# Fitting a nanobody to a Nif11 domain

The target is a Nif11 domain-containing protein from Synechococcales, a group of cyanobacteria. The site addressed here is mostly helical, with aromatic and aliphatic side chains bordered by polar residues and loops.

Target sequence: MASDQFYLFAALASFSTEIQEKLRRVQTPEAILEIAAQHGYEITLEQLSYYADRLNGEHWIWVNKGEAWRKRFFAKERQLDLQSA

Starting nanobody (VHH): QVQLQESGGGLVQAGGSLRLSCAASGRNSRMYGAAWFRQTPGKEREFVAAIHVEQSRPLYADSVKGRLTISRGNAKNTVSLQMNVLKPDDTAVYYCAALRRGDKPRFDYWGQGTQVTVSS

Predicted structure:
């Protein structure tokens, strides 16, 4: 169930310029979860992080930024930053 | 209530072809998009192809590019997956999911799956 929702959201994102524009503006992985939820898909940070290297569309903010950038984008350090706010 | 009916699965020799079809029925059954997934036992379900019907814009997984063609059908509420040059690795249960227009467009409807078996 959960993996199906991830792949279905990824497919929807591939066809929708509206979703692609939203995805290009995200600053956090949680913002991507919010976009998915707006379209009825419940995906998790674990799924997104796990499959991120299989996503190659430019609308995914980490594509073309290198592996180090992608790992930092998903890193637990950001979650600790949320706690410090 | 919308129902999806898949057809066209079966047994085929390597190098052969199959055409899968996905038809939506029921009241308010217009499809604005369709996606095909496939699954072999012990593996995660794999994206195969999708199409946004109004834009006629297909998307394919790398593993099937050049061999599979997704298209809207001639009849309302149908989508087809033409499968050419089939390989044993294409053996799987193929599932259709349908996208309906609405406030929150999503792929809410699924077929029961159809078996495709490619013998070497």
């Amino acid at each position: 169930m959960a993996s199906d929702q991830f792949y279905l959201f990824a497919a929807l994102a591939s066809f929708s310029t509206e979703i692609q524009e939203k995805l290009r503006r995200v600053q956090t992985p949680e913002a991507i979860l919010e976009i998915a939820a707006q379209h009825g898909y419940e995906i998790t940070l674990e799924q997104l992080s796990y499959y991120a290297d299989r996503l190659n569309g430019e609308h995914w903010i980490w594509v073309n930024k290198g592996e180090a950038w992608r790992k930092r984008f998903f890193a637990k350090e950001r979650q600790l930053d949320l706690q410090s706010a | 209530q919308v129902q999806l009916q898949e057809s066209g699965g079966g047994l085929v020799q390597a190098g052969g072809s199959l055409r899968l079809s996905c038809a939506a029925s029921g009241r308010n059954s217009r499809m604005y998009g369709a996606a095909w997934f496939r699954q072999t036992p012990g593996k995660e379900r794999e994206f195969v192809a999708a199409i946004h019907v109004e834009q006629s814009r297909p998307l394919y997984a790398d593993s099937v590019k050049g061999r599979l063609t997704i298209s809207r059908g001639n009849a309302k509420n149908t989508v087809s997956l033409q499968m050419n040059v089939l390989k044993p690795d294409d053996t799987a249960v193929y599932y259709c999911a349908a996208l309906r227009r609405g406030d929150k467009p999503r792929f809410d409807y699924w077929g029961q799956g159809t078996q495709v078996t490619v013998s070497s």

All structures and outcomes below were computed by a predictive model, not measured, and real binding may differ. Numbering is sequential along each chain and follows no antibody scheme.

At the start, the nanobody's framework supplied much of the interface. Its F37 and W110 rested against target L8, F47 met target Y7, and R45 formed a salt bridge with target D4. In the binding loops, H52 of CDR2 lay against target F15, while R106 and F107 of CDR3 reached the target's G40 and Y41 loop. Each step mutated the working design, meaning the best design up to that point.

## Step 1: L59E and P105V

Flagging L59E with P105V: predicted to be probably looser than the starting design. Binder L59 in CDR2 had no stable contact, and P105 in CDR3 only grazed target L12, H39 and Y41. The variant could not be placed reliably on the target, a result those faint contacts do not explain. Both mutations were dropped.

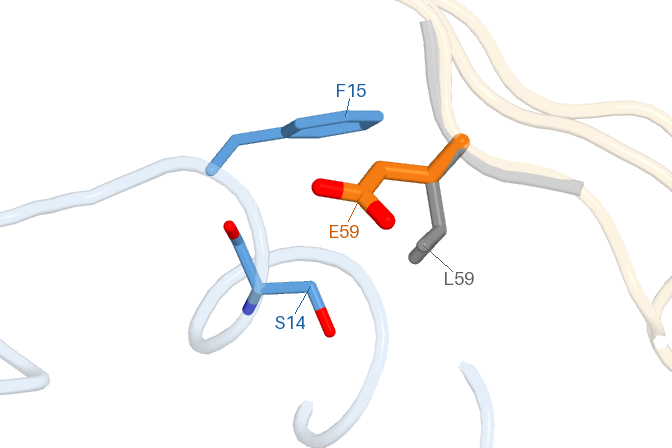
L59E laid onto the earlier pose near target S14 and F15, with the old side chain gray, the new one orange and target residues blue. The close-ups each come from a single predicted structure, whose polar contacts are dashed; the discussion ignores those that don't recur across predictions.

## Step 2: I51E, R57K, L59H and K104G

The short version for I51E, R57K, L59H and K104G: likely worse binding, as modelled. Binder I51 and R57 had brushed target F15, and K104 had brushed target Q38 and H39. No dependable pose emerged afterwards. Putting a charge at hydrophobic position 51 may have unsettled CDR2, but that change was not isolated. The set was discarded.

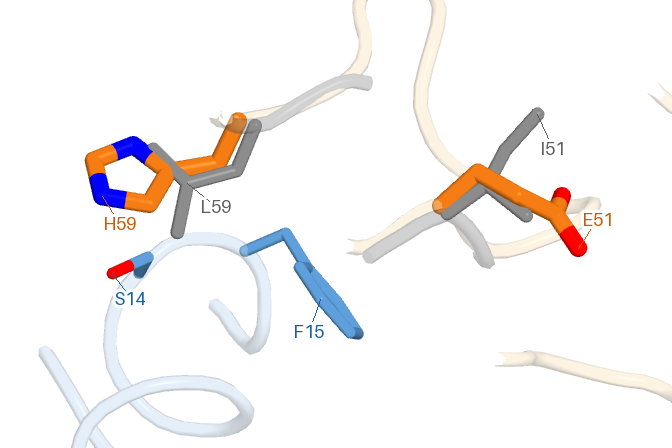
L59H and I51E, with target S14 and F15.

## Step 3: I51N and R106L

The I51N and R106L variant, set against the working design, was a weaker predicted binder and was not kept. Binder R106 had lain against target G40 and Y41 and hydrogen-bonded to the G40 backbone. A leucine side chain cannot make that bond, which could explain the variant's uncertain placement, although the polar asparagine at 51 may also have contributed.

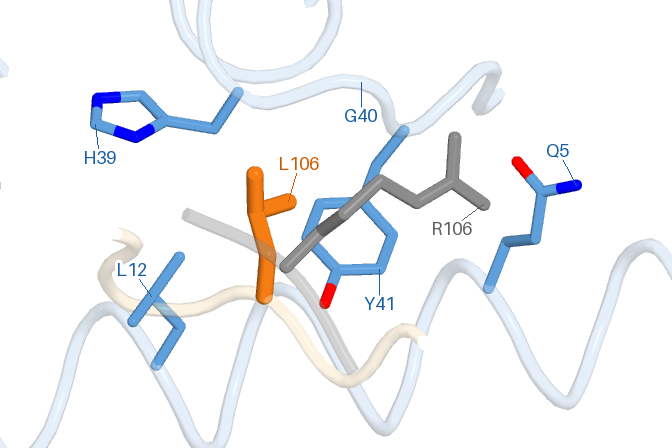
R106L laid onto the earlier pose, with target Q5, L12, H39, G40 and Y41.

## Step 4: I51A and L99K

I51A with L99K appeared to impair predicted binding. Binder I51 and L99 had made only glancing contact with target F15 and L12, respectively, and the variant had no convincing pose. Lysine may be a poor neighbour for a greasy helix face, or alanine may have left a cavity beneath CDR2. Neither was retained.

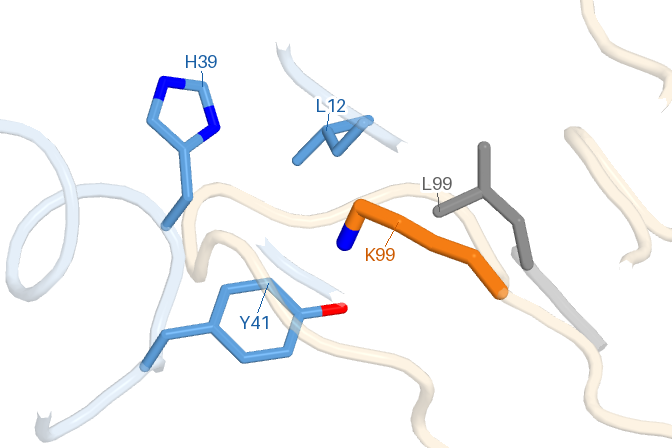
L99K laid onto the earlier pose, with target L12, H39 and Y41.

## Step 5: R57T, P58W, R106W and F107W

Flagging R57T, P58W, R106W and F107W: probably looser than the working design in the prediction. Binder R106 had bonded to target G40, while F107 had contacted target L8 and bonded through its backbone to target Y41. So much tryptophan may have been hard to accommodate, but the pose was too uncertain to tell. The starting design stayed.

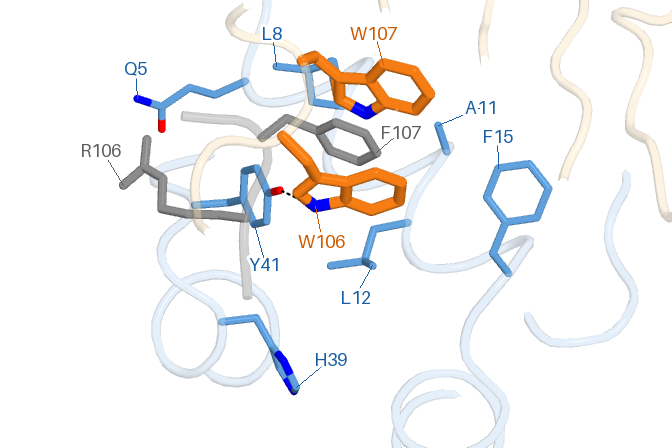
F107W and R106W, with target residues including Q5, L8, L12 and Y41.

## Step 6: R57K

The short version for R57K: likely no change in predicted binding. The binder's arginine had skimmed target F15, and lysine skimmed both S14 and F15, keeping a long, positively charged side chain there. It was not adopted, but the result suggests that R57K alone did not cause the setback in step 2.

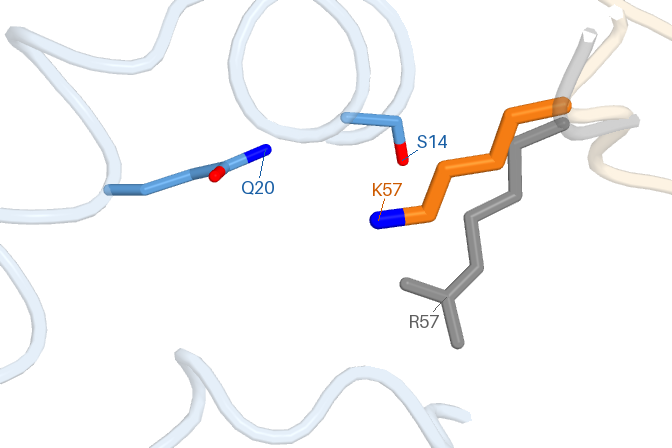
R57K with the old binder laid onto the new pose, beside target S14 and Q20.

## Step 7: L99I and R106Q

The L99I and R106Q variant was computed to be a weaker binder than the working design. Binder L99 had been marginal at target L12, whereas R106 had engaged target G40 and Y41. No reliable pose remained, and the pair was dropped. Shorter, uncharged glutamine may have held that loop less well, though R106 had again changed in company.

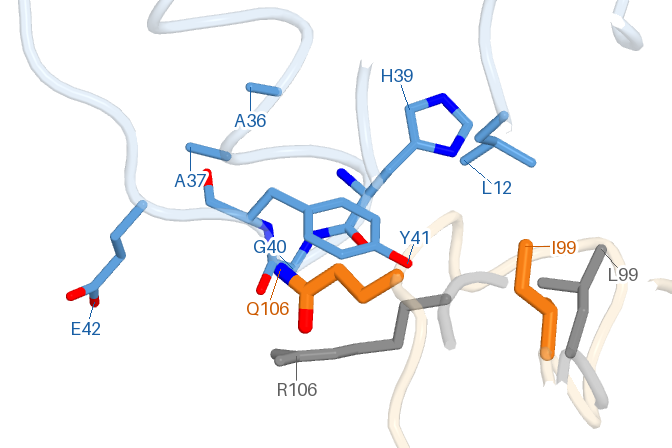
R106Q and L99I laid onto the earlier pose, with target residues including L12, H39, G40 and Y41.

## Step 8: V53P

V53P appeared to impair modelled binding and was rejected. Binder V53 had no persistent target contact, so contacts do not account for the loss of a clear pose. Proline restricts the backbone and lacks an amide hydrogen, so it may have distorted CDR2 next to H52.

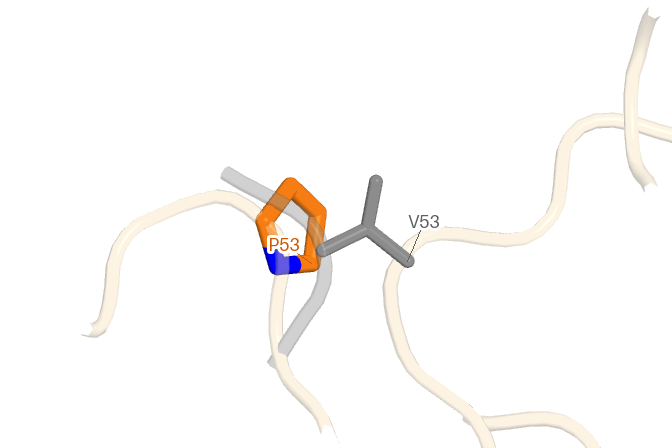
V53P laid onto the earlier pose, with no target residue close enough to draw.

## Step 9: R101S, K104G, P105R and F107T

Flagging R101S, K104G, P105R and F107T: probably tighter than the working design, as computed. The new CDR3 residues touched little themselves. S101 gained a light contact with target L12, G104 grazed target H39, and R105 grazed target Q38 and H39. T107 gave up the phenylalanine's contacts with target L8 and Y41.

However, the pose shifted. Binder Y32 in CDR1 now pressed against target L12 and F15 and hydrogen-bonded to the F15 backbone. The gain plausibly came from this repositioning, and all four mutations were carried forward.

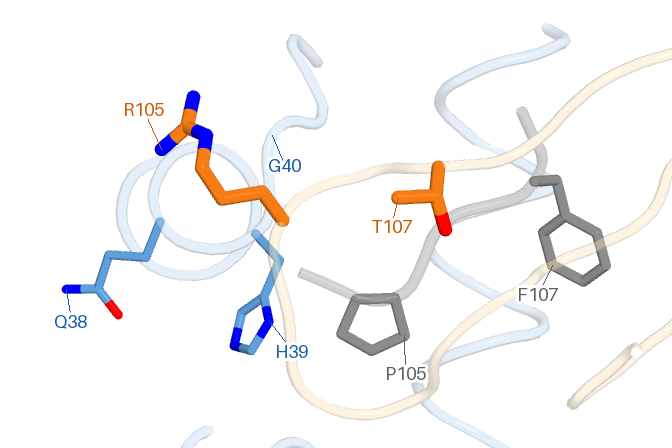
F107T and P105R with the old binder laid onto the new pose, beside target Q38, H39 and G40.

## Step 10: P58T

The short version for P58T: likely better binding, according to the model. Neither residue at binder position 58 contacted the target consistently, and binder D108 lost a hydrogen bond to target Y41, so the contacts leave the gain unexplained. Removing proline may have let CDR2 relax. P58T joined the working design.

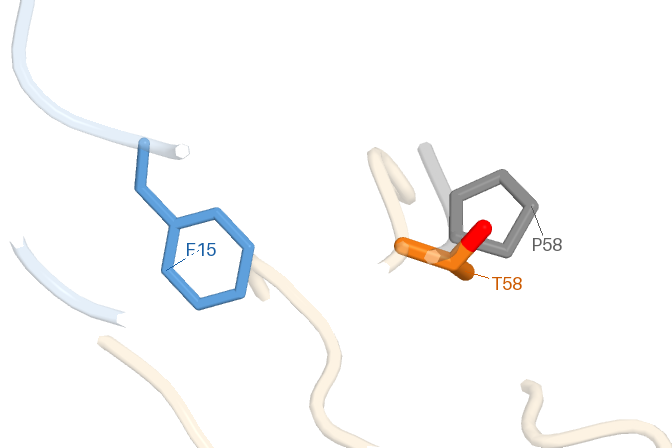
P58T, with target F15.

## Step 11: R57K and G102K

The R57K and G102K variant, set against the working design, was a stronger predicted binder, and both mutations were kept. Binder K57 stayed against target F15 but lost the arginine's bond to the target S14 backbone. K102, like the glycine before it, made only light contacts around target L12, S16 and I19.

Elsewhere, binder D103 and R105 gained backbone hydrogen bonds to target H39, and D108 regained its bond to target Y41, while R106 came away from target Q5 and Y41. Since R57K had been neutral in the earlier pose, either G102K or the changed context may have mattered.

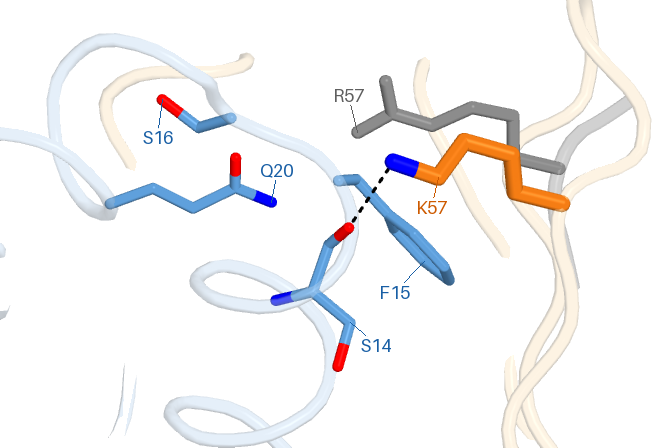
R57K, with target S14, F15, S16 and Q20.

## Step 12: H52N and R106S

H52N with R106S appeared to have no effect on predicted binding. Binder N52 lay against target F15 as histidine had, suggesting that a ring was not essential there. R106 had no lasting contact at this stage, nor did serine, so there was probably little to lose. The working design kept H52 and R106.

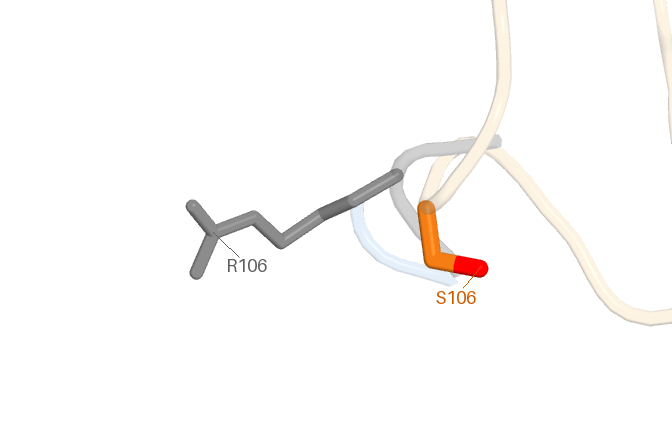
R106S, with no target residue near enough to show.

## Step 13: G33N and L99F

Flagging G33N with L99F: probably tighter than the working design, by prediction. Binder L99 had contacted target L8 and F15, whereas F99 covered L8, A11 and L12. These share a helix face, a plausible seat for a broad, nonpolar ring. In CDR1, N33 lightly touched target L12 and F15, where glycine had made no stable contact.

Binder Y32 lost its hold on target L12 and F15, but new hydrogen bonds linked binder K57 to the target F15 backbone, D62 to target N56, and S101 to the target H39 backbone. Both mutations were carried forward, their separate contributions unknown.

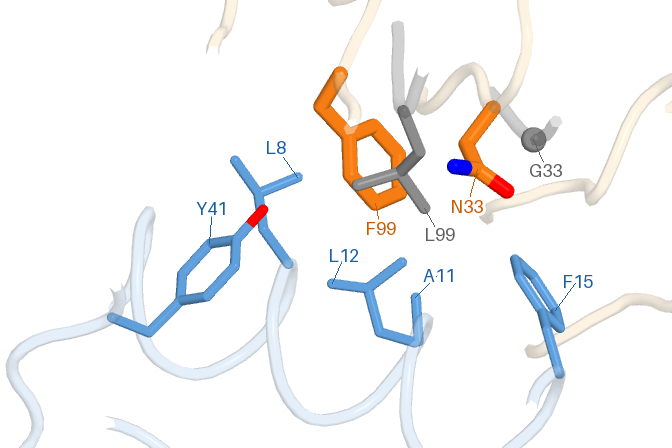
L99F and G33N, with target L8, A11, L12, F15 and Y41.

## Step 14: T58G and R100S

The short version for T58G and R100S: likely worse computed binding. Both binder positions were peripheral before and after, 58 near target F15 and 100 near target Y41. Yet binder L59 traded target A10 for F15, K57 moved its bond from target F15 to S14, and R45 lost a backbone bond to target S3. Despite a new backbone bond from binder F99 to target Y41, the rearrangement seems to have been unfavorable. Neither mutation stayed.

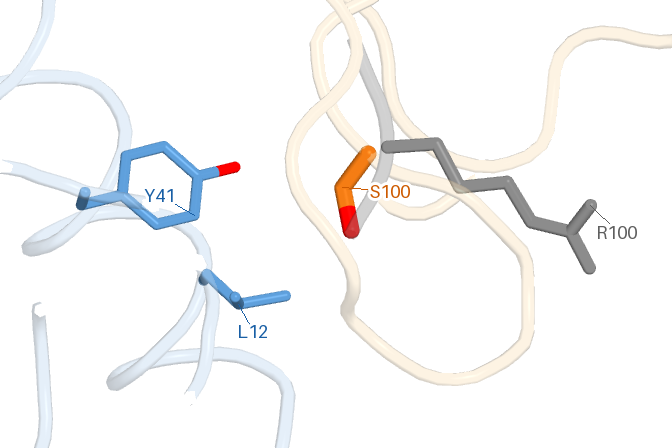
R100S, with target L12 and Y41.

## Step 15: T58W, F99I, G104Y and R106N

The T58W, F99I, G104Y and R106N variant was expected to bind more weakly than the working design. Binder W58 still only brushed target F15, and I99 kept target L8 but lost A11 and L12. Y104 lost glycine's backbone bond to target G40. R106, by then back against target Q5, G40 and Y41, gave way to an asparagine without stable contacts. New bonds from binder R100 to target G40 and Y41 apparently did not compensate, and the set was discarded.

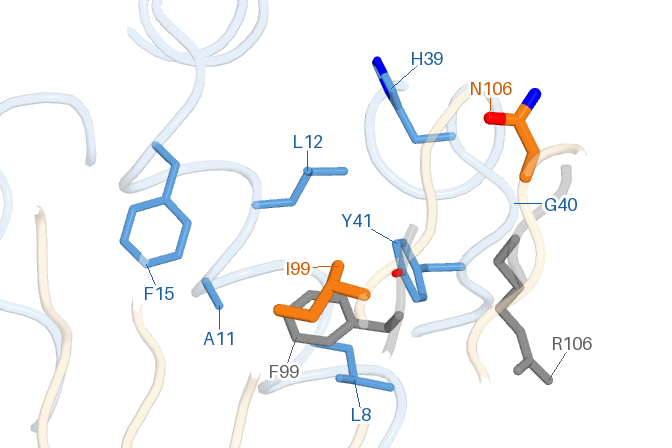
F99I and R106N, with target residues including L8, A11, L12, G40 and Y41.

## Step 16: F99Y and G104L

F99Y with G104L appeared to impair predicted binding. Binder Y99 held only target L8, perhaps because its hydroxyl suited the nonpolar patch poorly. L104 leaned on target Q38 but lost the backbone bond to target G40, which may depend on glycine's flexibility. Binder D62 and D108 also lost contacts with target N56 and L8, respectively. Both mutations were dropped.

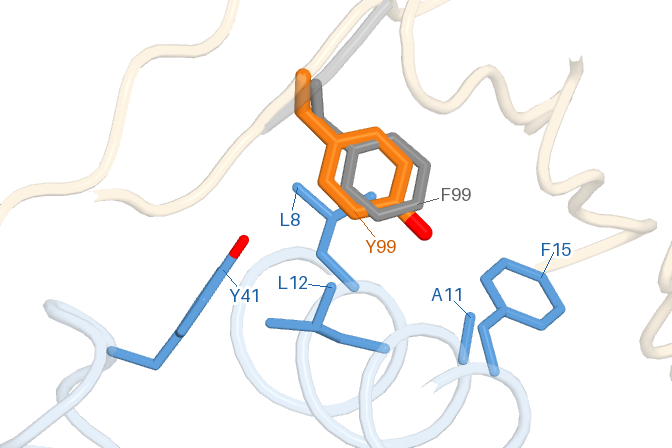
F99Y, with target L8, A11, L12, F15 and Y41.

## Step 17: L59V and F99P

Flagging L59V with F99P: predicted to be far looser than the working design. Binder V59 contacted target F15 instead of A10 and A11, while P99 left the target's L8, A11 and L12 patch and scarcely reached Y41. Binder S101 and G104 also lost contacts with target H39 and G40. Losing helix packing and loop contacts together probably explains the large drop. The pair was rejected.

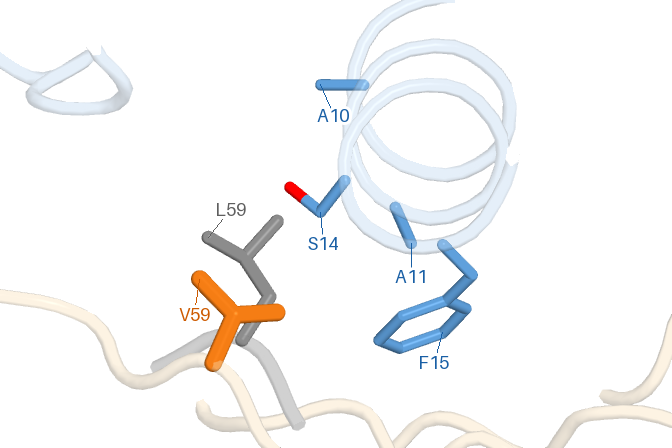
L59V, with target A10, A11, S14 and F15.

## Step 18: S101A

The short version for S101A: likely no change in modelled binding. Binder A101 still sat against target H39, without serine's hydrogen bond, and G104 lost its bond to target G40. Neither bond therefore seems essential, which cautions against blaming the G40 bond alone for earlier losses. The working design kept S101.

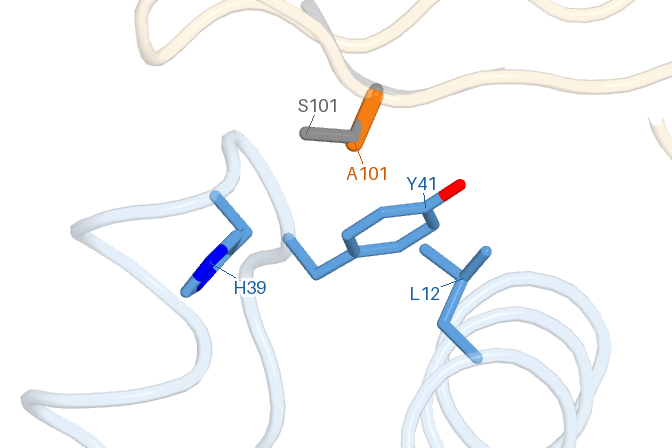
S101A, with target L12, H39 and Y41.

## The final design

The best design overall came from step 13 and was predicted to bind far better than the start. It carried G33N, R57K, P58T, L99F, R101S, G102K, K104G, P105R and F107T.

Final sequence: QVQLQESGGGLVQAGGSLRLSCAASGRNSRMYNAAWFRQTPGKEREFVAAIHVEQSKTLYADSVKGRLTISRGNAKNTVSLQMNVLKPDDTAVYYCAAFRSKDGRRTDYWGQGTQVTVSS

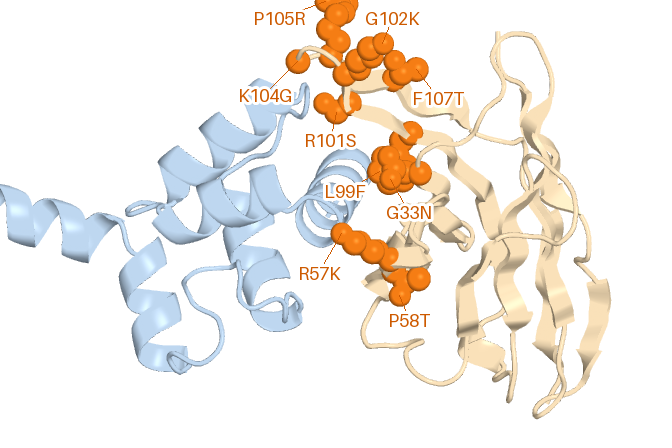
The whole final complex, with the target pale blue, the binder pale orange and side chains that differ from the start as orange spheres.

## What this target wants from a binder

The predictions favor nonpolar coverage of the target helix from Y7 to F15. Binder F37 and F47 covered the Y7 and L8 end, L59 met target A10 and A11, and F99 spanned target L8, A11 and L12. Binder A50, H52 and K57 gathered around target F15, with asparagine apparently tolerated at 52.

Around that core, they favor polar partners. Binder R45 paired with target D4, E44 bonded to the target A2 backbone, and D62 to target N56. Along the target's H39 to Y41 stretch, the favored binder had a small residue at 101, glycine at 104 and arginine at 106, although that arginine's role varied with the pose. Threonine was favored over proline at 58 despite little direct contact.

The predictions argue against proline at binder position 53. With less certainty, because these mutations came in groups, they also argue against replacing I51, adding bulk at 104, or exchanging F99 for isoleucine or tyrosine. The combination to avoid most is proline at 99 with a shorter side chain at 59, which pulled both positions off the middle of the target helix.